Biochemist: Which surface of the target, a NifU C-terminal domain-containing protein from Bacteroidota, does this minibinder cover? Here are the sequences.

Target: MLERVEKALKKIRPYLVADGGDIVVVDLSDDMVLRVELKGACQGCPFSLQTLKAGVETAIKNEVPEIREVVDISAY

Starting binder: PSFYELLAEAAEKVIRLIPSERAKRLLRRMIKDARDDSIIQAFLLGILVTILKELIKKQGKTKEIKEIKRLLQKVAKMQPSFEDLQMELMNMQ

A model of the two together, with the target as the first chain:
């Protein structure tokens, strides 16, 4: 399951890096909540963190439908 | 039209409405890469729905913005995995 998550992240990570960021998996809970950390603040970024998180969650849930929710722990 | 064709059409319309050249270049890259990649298609869809919310907030519901919403609603209805986006699109001001 985490292999499919990492597959999805590997494909979208180049767009996050181009935007000055990165994404790492923190954990996956027993109730299928994926916690991620979106890194590299949106300094000069063309998209907000909210926009990037929406894209990430959509990609993850489409690839791994068993995941109930994606939570960004870097959201202040 | 196919999922990709509708998604790409919506994305091209969004590109015409945003001011950032960096955002335009990144979206154009995503459109190209999404042609045969469902992961990038889903990523792009989530991004476009959120940009649409921002456009409505800043510009209101122009004719162009209403058309983008229509296209994205069609795309989101094509797969059950996009149910949350379907609801978000339905509830947009």
């Amino acid at each position: 399951m985490l292999e499919r998550v990492e597959k999805a992240l590997k494909k979208i990570r180049p767009y996050l890096v181009a935007d000055g960021g990165d994404i790492v998996v923190v954990d996956l809970s027993d109730d299928m909540v994926l916690r991620v950390e979106l890194k590299g603040a949106c300094q000069g970024c063309p998209f907000s963190l909210q926009t990037l998180k929406a894209g990430v969650e959509t990609a993850i849930k489409n690839e791994v439908p068993e995941i109930r929710e994606v939570v960004d722990i870097s959201a202040y | 039209p196919s999922f990709y064709e509708l998604l790409a059409e919506a994305a091209e319309k969004v590109i015409r409405l945003i001011p950032s050249e960096r955002a335009k270049r990144l979206l154009r890259r995503m459109i190209k890469d999404a042609r045969d990649d469902s992961i990038i298609q889903a990523f792009l869809l989530g991004i476009l729905v959120t940009i649409l919310k921002e456009l409505i907030k800043k510009q209101g519901k122009t004719k162009e913005i209403k058309e983008i919403k229509r296209l994205l609603q069609k795309v989101a209805k094509m797969q059950p995995s996009f149910e949350d986006l379907q609801m978000e699109l339905m509830n947009m001001q």

Structural biologist: It covers two target helices, one bearing Lys11, Ile12 and Tyr15, the other running from Gln50 to Glu63, plus the loop containing Pro46 and Phe47. The structures and all effects on binding come from computation, with nothing measured. The starting binder is our first template, the design each mutant is built on and compared with.

Biochemist: Does p.Ala23Gly/p.Asp37Pro/p.Phe43His/p.Leu85Ala tend to improve or spoil binding?

Structural biologist: It is predicted to spoil it badly. Binder Phe43, in helix 3, sits against target Ile12, Tyr15, Gly55 and Val56. Histidine keeps those neighbours and adds a backbone hydrogen bond, but may be too polar there. Pro37 also forfeits the salt bridge to target Lys11, and Gly23 and Ala85 lose packing, so no single cause stands out.

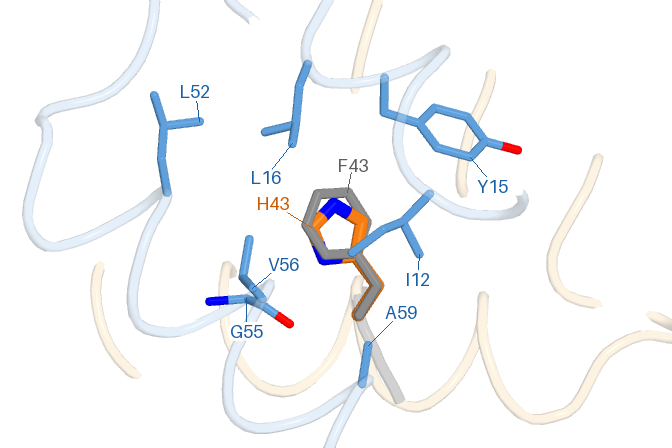
The p.Phe43His mutation beside target Ile12, Tyr15, Gly55 and Val56, with the old side chain gray, the new one orange and target residues blue. Here and below, any dashes link polar atoms that lie close in one sampled model; the description keeps to bonds found in a majority of the models.

Biochemist: Which direction does binding move with p.Leu27Met/p.Met30Ile/p.Ala42Trp/p.Glu54Leu?

Structural biologist: Downward, by prediction. Binder Met27 and Ile30 keep their partners, and Trp42 adds a hydrogen bond to target Asn62. However, binder Ser81 loses its own bond to that asparagine, and Leu54 cannot reproduce glutamate's bond to target Thr51. Those losses may outweigh the gain.

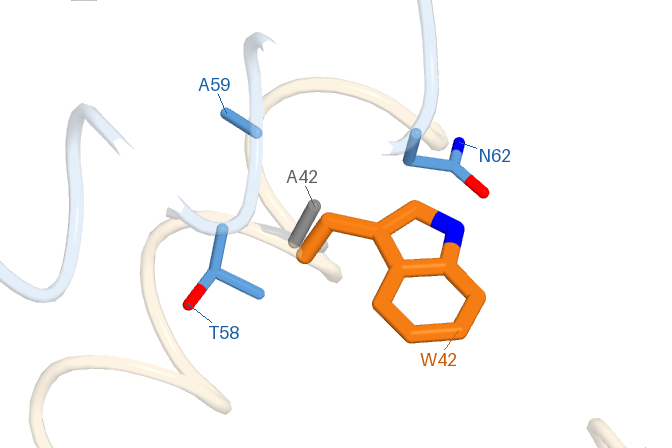
The p.Ala42Trp mutation with target Thr58, Ala59 and Asn62.

Biochemist: Does p.Glu9Arg/p.Leu26Phe/p.Met30Leu/p.Lys53Arg confer improved recognition?

Structural biologist: Yes, modelled recognition improves, and this becomes the template. In binder helix 2, Phe26 reaches target Pro46 as well as Tyr15 and Phe47, a ring among rings, while Leu30 stays against Tyr15. Binder Ile40 picks up target Lys11. Neither new arginine makes steady contact, though no mutation here can be credited alone.

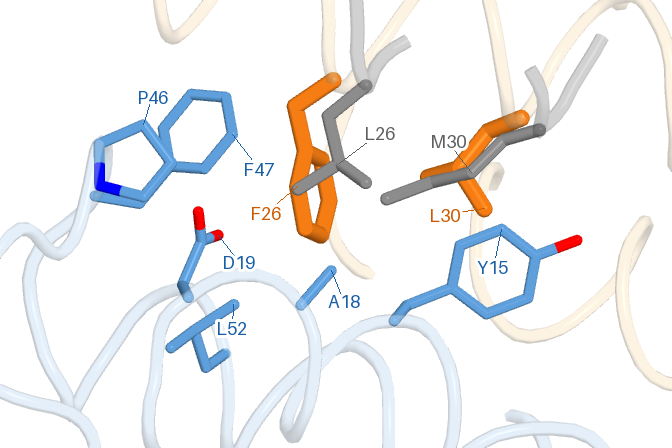
The p.Leu26Phe/p.Met30Leu mutations near target Tyr15, Pro46 and Phe47.

Biochemist: Can I order p.Ala23Gln/p.Ile40Glu/p.Phe43Leu/p.Leu85Phe without worrying about losing binding?

Structural biologist: No, expect a steep drop. Binder Leu43 loses target Ile12 and Val56, and Glu40 gives up packing with target Lys11. New hydrogen bonds, from Gln23 to the target Pro46 backbone and Glu40 to target Tyr15, apparently cannot compensate. Phe85 simply keeps target Thr58.

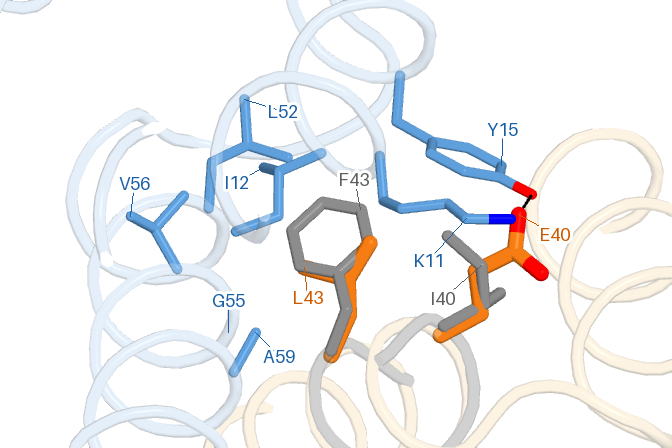
The p.Phe43Leu/p.Ile40Glu mutations with target Lys11, Ile12, Tyr15 and Val56.

Biochemist: What's the binding outcome of p.Phe26Met/p.Asp37Ser/p.Ile39Thr/p.Lys57Arg?

Structural biologist: No meaningful predicted shift, so the template stays. Binder Ser37, in a loop, drops the salt bridge to target Lys11, Thr39 loses target Glu63, and Met26 loses target Pro46. Arg57 has no steady partner. These contacts seem dispensable, perhaps offset by binder Ile47 reaching target Phe47.

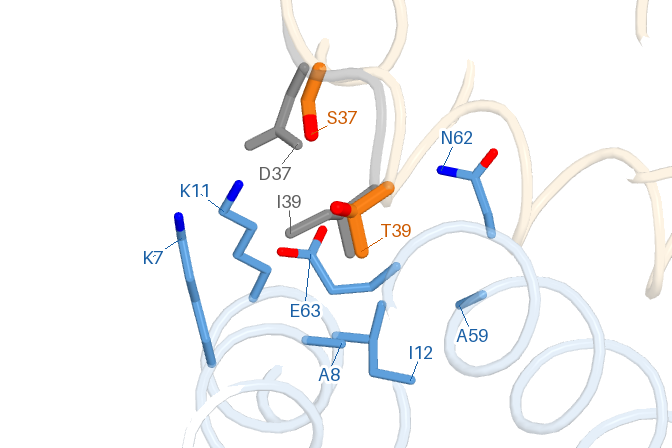
The p.Ile39Thr/p.Asp37Ser mutations near target Ala8, Lys11 and Glu63.

Biochemist: Would p.Phe26Thr/p.Arg29Glu/p.Phe43Tyr/p.Phe82Leu improve or spoil binding?

Structural biologist: Neither, it seems from the prediction. Binder Tyr43 preserves phenylalanine's contacts, as a similar ring might. Thr26 retains only target Phe47, Glu29 nearly leaves target Tyr15, and Leu82 loses target Asn62, which gains hydrogen bonds from binder Ser38 and Gln79 while losing Ser81's. A ring at 26 looks optional.

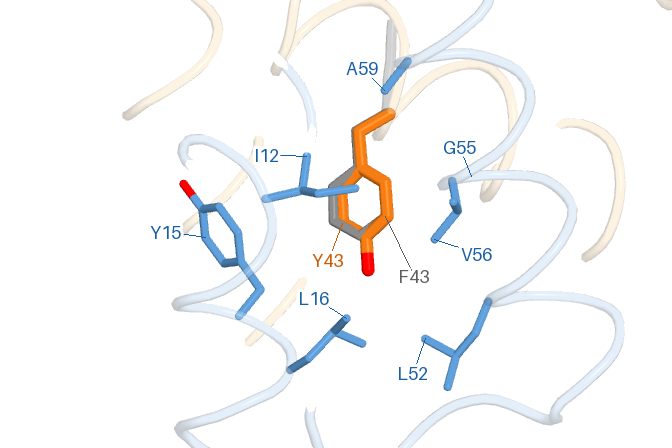
The p.Phe43Tyr mutation among target Ile12, Tyr15, Gly55 and Val56.

Biochemist: Which way does binding go with p.Arg22Gln/p.Asp33Tyr/p.Thr50Leu/p.Leu85His?

Structural biologist: Down, in the model. The template's Arg22, in helix 2, forms a salt bridge with target Asp19; neutral glutamine cannot, although it still bonds to the target Gly44 backbone. Binder Tyr33 loses the hydrogen bond to target Tyr15, and binder Glu54 the one to target Thr51. That probably costs more than Leu50 gains by reaching target Ala54, or His85 by bonding to target Thr58.

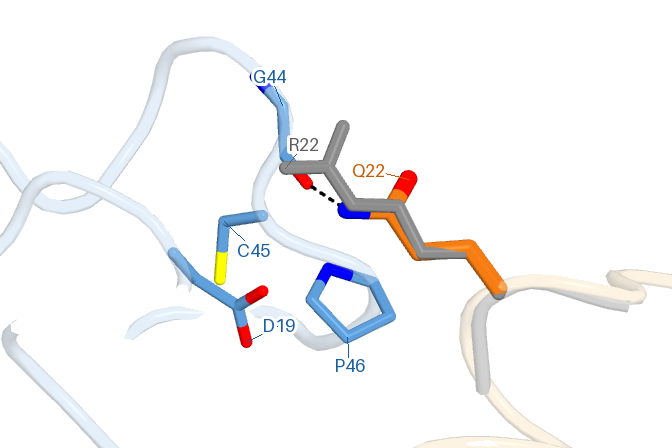
The p.Arg22Gln mutation beside target Asp19, Gly44 and Pro46.

Biochemist: Is recognition improved by p.Arg29Gln/p.Leu30Thr/p.Ile39Val/p.Phe82Arg?

Structural biologist: No, computed recognition worsens. Binder Gln29 and Thr30 only graze target Tyr15, and Arg82 loses target Asn62, although Val39 adds target Ile12. Similar losses at 29 and 82 were tolerated earlier, which casts suspicion on small, polar Thr30 leaving the tyrosine ring less covered.

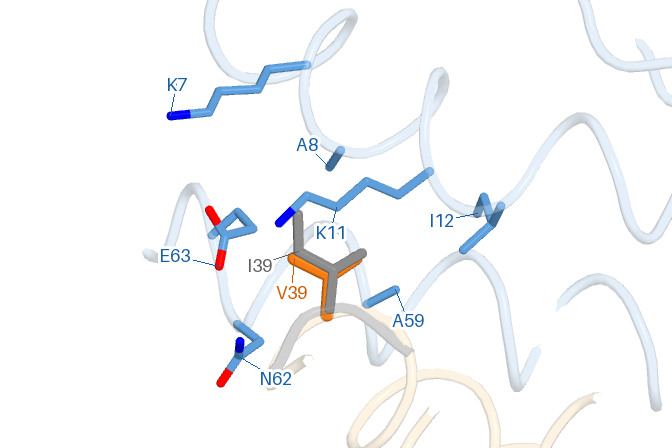
The p.Ile39Val mutation with target Ala8, Lys11, Ile12 and Glu63.

Biochemist: Could I order p.Leu30Val/p.Asp37Glu/p.Phe43Ala/p.Phe82Tyr and keep binding?

Structural biologist: No, predicted binding drops. Binder Ala43 touches only target Gly55, plausibly leaving a hydrophobic hollow unfilled. Val30 still meets target Tyr15 and Glu37 keeps the salt bridge, while Tyr82 loses target Asn62. The decline is milder than in the Leu43 mutant, so size at 43 is not the whole story.

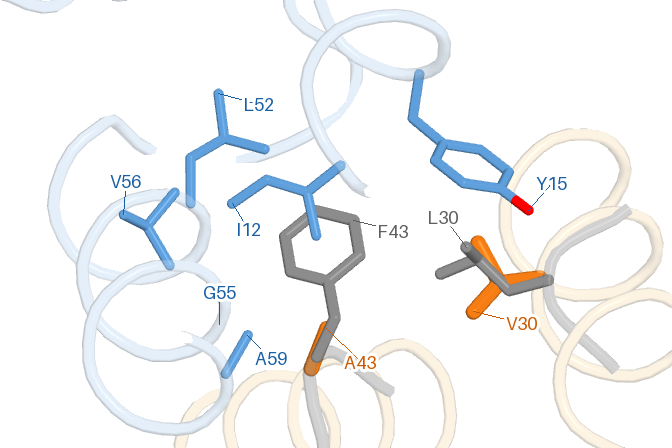
The p.Phe43Ala/p.Leu30Val mutations near target Ile12, Tyr15, Gly55 and Val56.

Biochemist: What outcome does p.Leu27Val/p.Ser38His/p.Ile40Thr/p.Ala42Asp give?

Structural biologist: A predicted reduction. Binder Asp42 hydrogen-bonds to target Asn62 but brings negative charge close to target Glu63, a likely repulsion. Thr40 loses target Lys11. Val27 keeps target Phe47 and His38 bonds to Glu63, apparently without making up the difference.

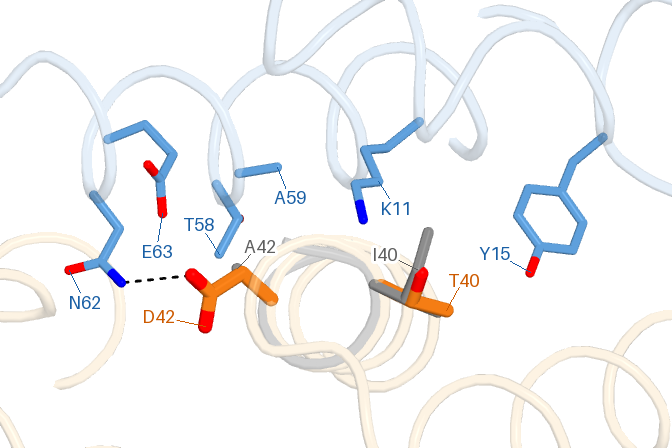
The p.Ala42Asp/p.Ile40Thr mutations with target Lys11, Tyr15, Asn62 and Glu63.

Biochemist: Does p.Ala23Trp/p.Phe26Leu/p.Leu27Phe/p.Phe43Met tend to help or harm binding?

Structural biologist: The prediction is severe harm. Binder Trp23 reaches target Leu52, but Leu26 and Phe27 both lose target Phe47, and binder Arg22 and Glu54 lose their hydrogen bonds. The added bulk may unseat helix 2 from the target loop. Met43 also lets go of target Val56.

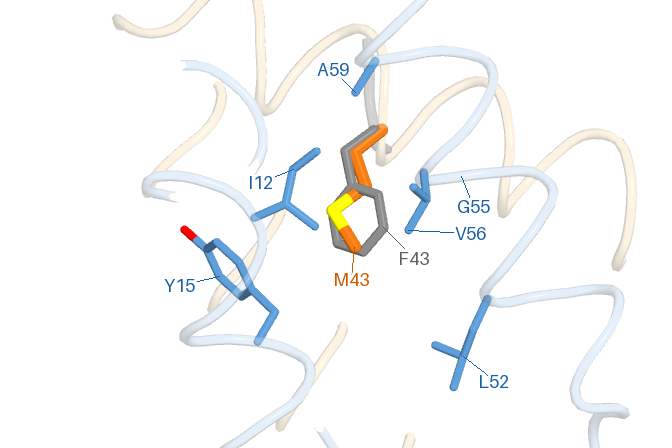
The p.Phe43Met mutation among target Ile12, Tyr15, Gly55 and Val56.

Biochemist: Where does binding move with p.Val14Ile/p.Ile51Thr/p.Leu85Gln?

Structural biologist: Upward, as modelled, making this the template, with the earlier gains retained. Binder Gln85, in helix 5, replaces nonpolar contact with a hydrogen bond to target Thr58, suiting its hydroxyl group. Binder Thr51 largely withdraws from target Phe47, but binder Ile47 now meets that ring and binder Ala23 gains target Pro46. Ile14 has no steady target contact. His85 bonded to Thr58 too, in a poorer mutant, so such a bond guarantees nothing.

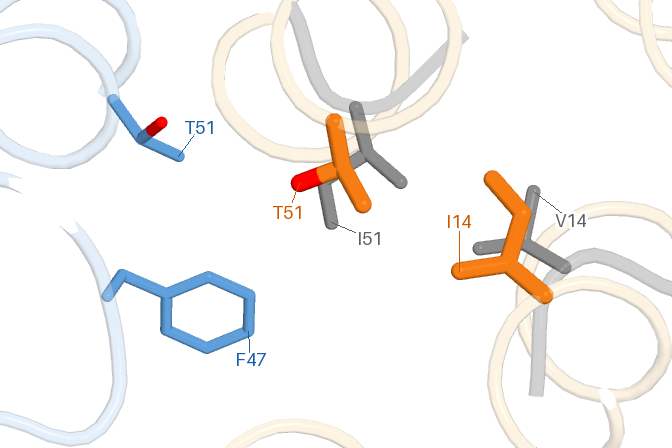
The binder's p.Ile51Thr/p.Val14Ile mutations, shown with target Phe47 and Thr51.

Biochemist: Does p.Arg35Lys/p.Thr50Ala/p.Gln93Asn give better recognition?

Structural biologist: No, predicted recognition is essentially unaffected, and the template stands. Binder positions 35 and 93 have no steady target contact before or after. Ala50 rests against target Thr51 as threonine does, suggesting that a methyl group suffices.

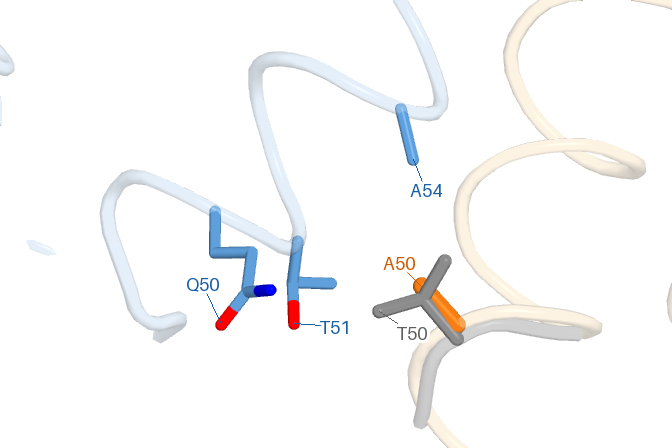
The p.Thr50Ala mutation beside target Gln50, Thr51 and Ala54.

Biochemist: Is p.Leu27Ala/p.Arg29Gly/p.Ile47Leu/p.Ser81Leu safe to order?

Structural biologist: No, binding is expected to fall. Binder Ala27 and Leu47 both leave target Phe47, the latter touching target Leu52 and Gly55 instead. Gly29 scarcely reaches target Tyr15 and may loosen its helix. Leu81 cannot keep serine's hydrogen bond to target Asn62, though binder Ser38 supplies one. Uncovering Phe47 is one plausible cost.

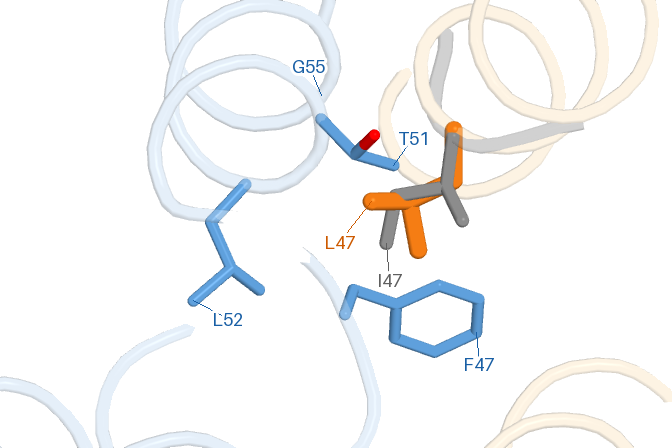
The p.Ile47Leu mutation with target Phe47, Thr51, Leu52 and Gly55.

Biochemist: What's the outcome for p.Leu27Ile/p.Leu30Ile/p.Ala42Gly?

Structural biologist: A reduction in computed binding. Both binder isoleucines keep their partners, but Gly42 gives up alanine's close fit against target Thr58, Ala59 and Asn62. Glycine and beta-branched residues also favor helices less than alanine and leucine do, which may contribute.

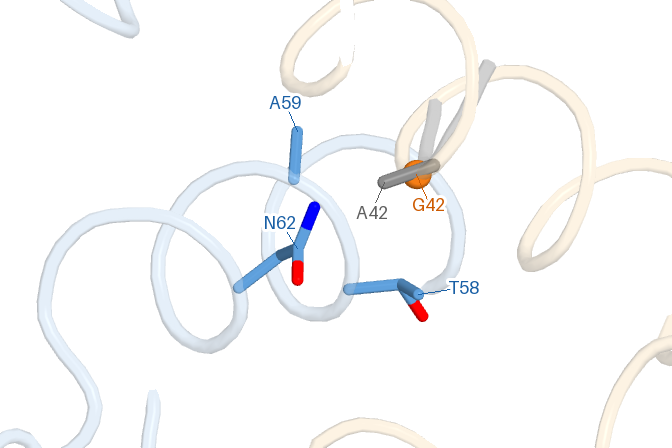
The p.Ala42Gly mutation facing target Thr58, Ala59 and Asn62.

Biochemist: Does p.Arg22Ala/p.Leu30Met/p.Phe43Leu improve or spoil binding?

Structural biologist: It spoils predicted binding considerably. Binder Ala22 loses both the salt bridge to target Asp19 and the hydrogen bond to the target Gly44 backbone. Met30 keeps target Tyr15. Leu43 keeps all of phenylalanine's neighbours this time, so any cost of losing the ring is not evident from the contacts.

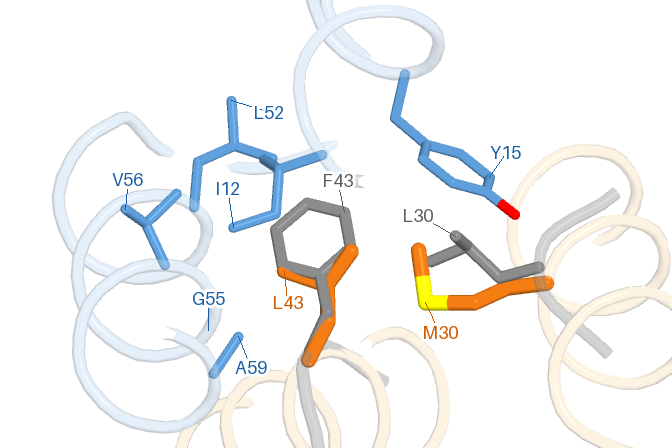
The p.Phe43Leu/p.Leu30Met mutations near target Ile12, Tyr15, Gly55 and Val56.

Biochemist: Which design comes out best overall?

Structural biologist: The one carrying p.Glu9Arg/p.Val14Ile/p.Leu26Phe/p.Met30Leu/p.Ile51Thr/p.Lys53Arg/p.Leu85Gln. It is predicted to bind better than the start, with a confidently modelled interface.

Final binder: PSFYELLARAAEKIIRLIPSERAKRFLRRLIKDARDDSIIQAFLLGILVTTLRELIKKQGKTKEIKEIKRLLQKVAKMQPSFEDQQMELMNMQ

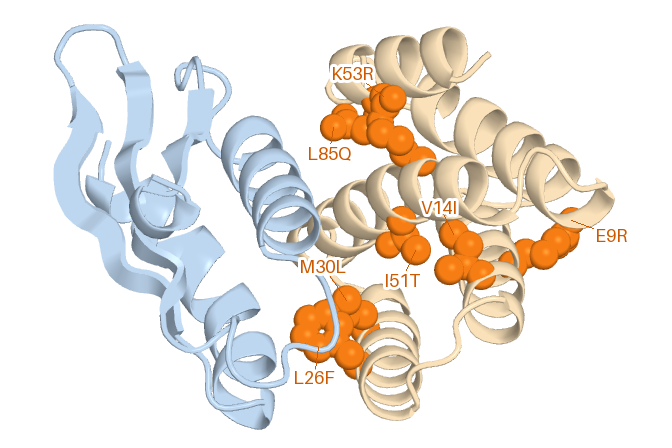
The whole final complex, target pale blue and binder pale orange, with side chains that differ from the start as orange spheres.

Biochemist: So what does this target want from a binder?

Structural biologist: The predictions favor phenylalanine, or perhaps tyrosine, at binder position 43, against target Ile12, Tyr15, Gly55 and Val56. They favor nonpolar cover for target Tyr15 from binder Leu30 and Ile40, and for target Phe47 from Ala23, Leu27 and Ile47. Binder Phe26 spans both rings but seems replaceable. Alanine suits position 42, although every mutant there also changed Leu27.

Around that core, they favor binder Arg22 pairing with target Asp19, and hydrogen bonds from binder Asp33, Glu54 and Gln85 to target Tyr15, Thr51 and Thr58, respectively. Binder positions 37, 39 and 50 look more forgiving.

Since mutations came in groups, the warnings are inferences too. The predictions argue against histidine or nonaromatic residues at 43, losing the charge at 22, crowding the target loop, putting an acid beside target Glu63, and trading hydrophobic packing in the core for extra hydrogen bonds.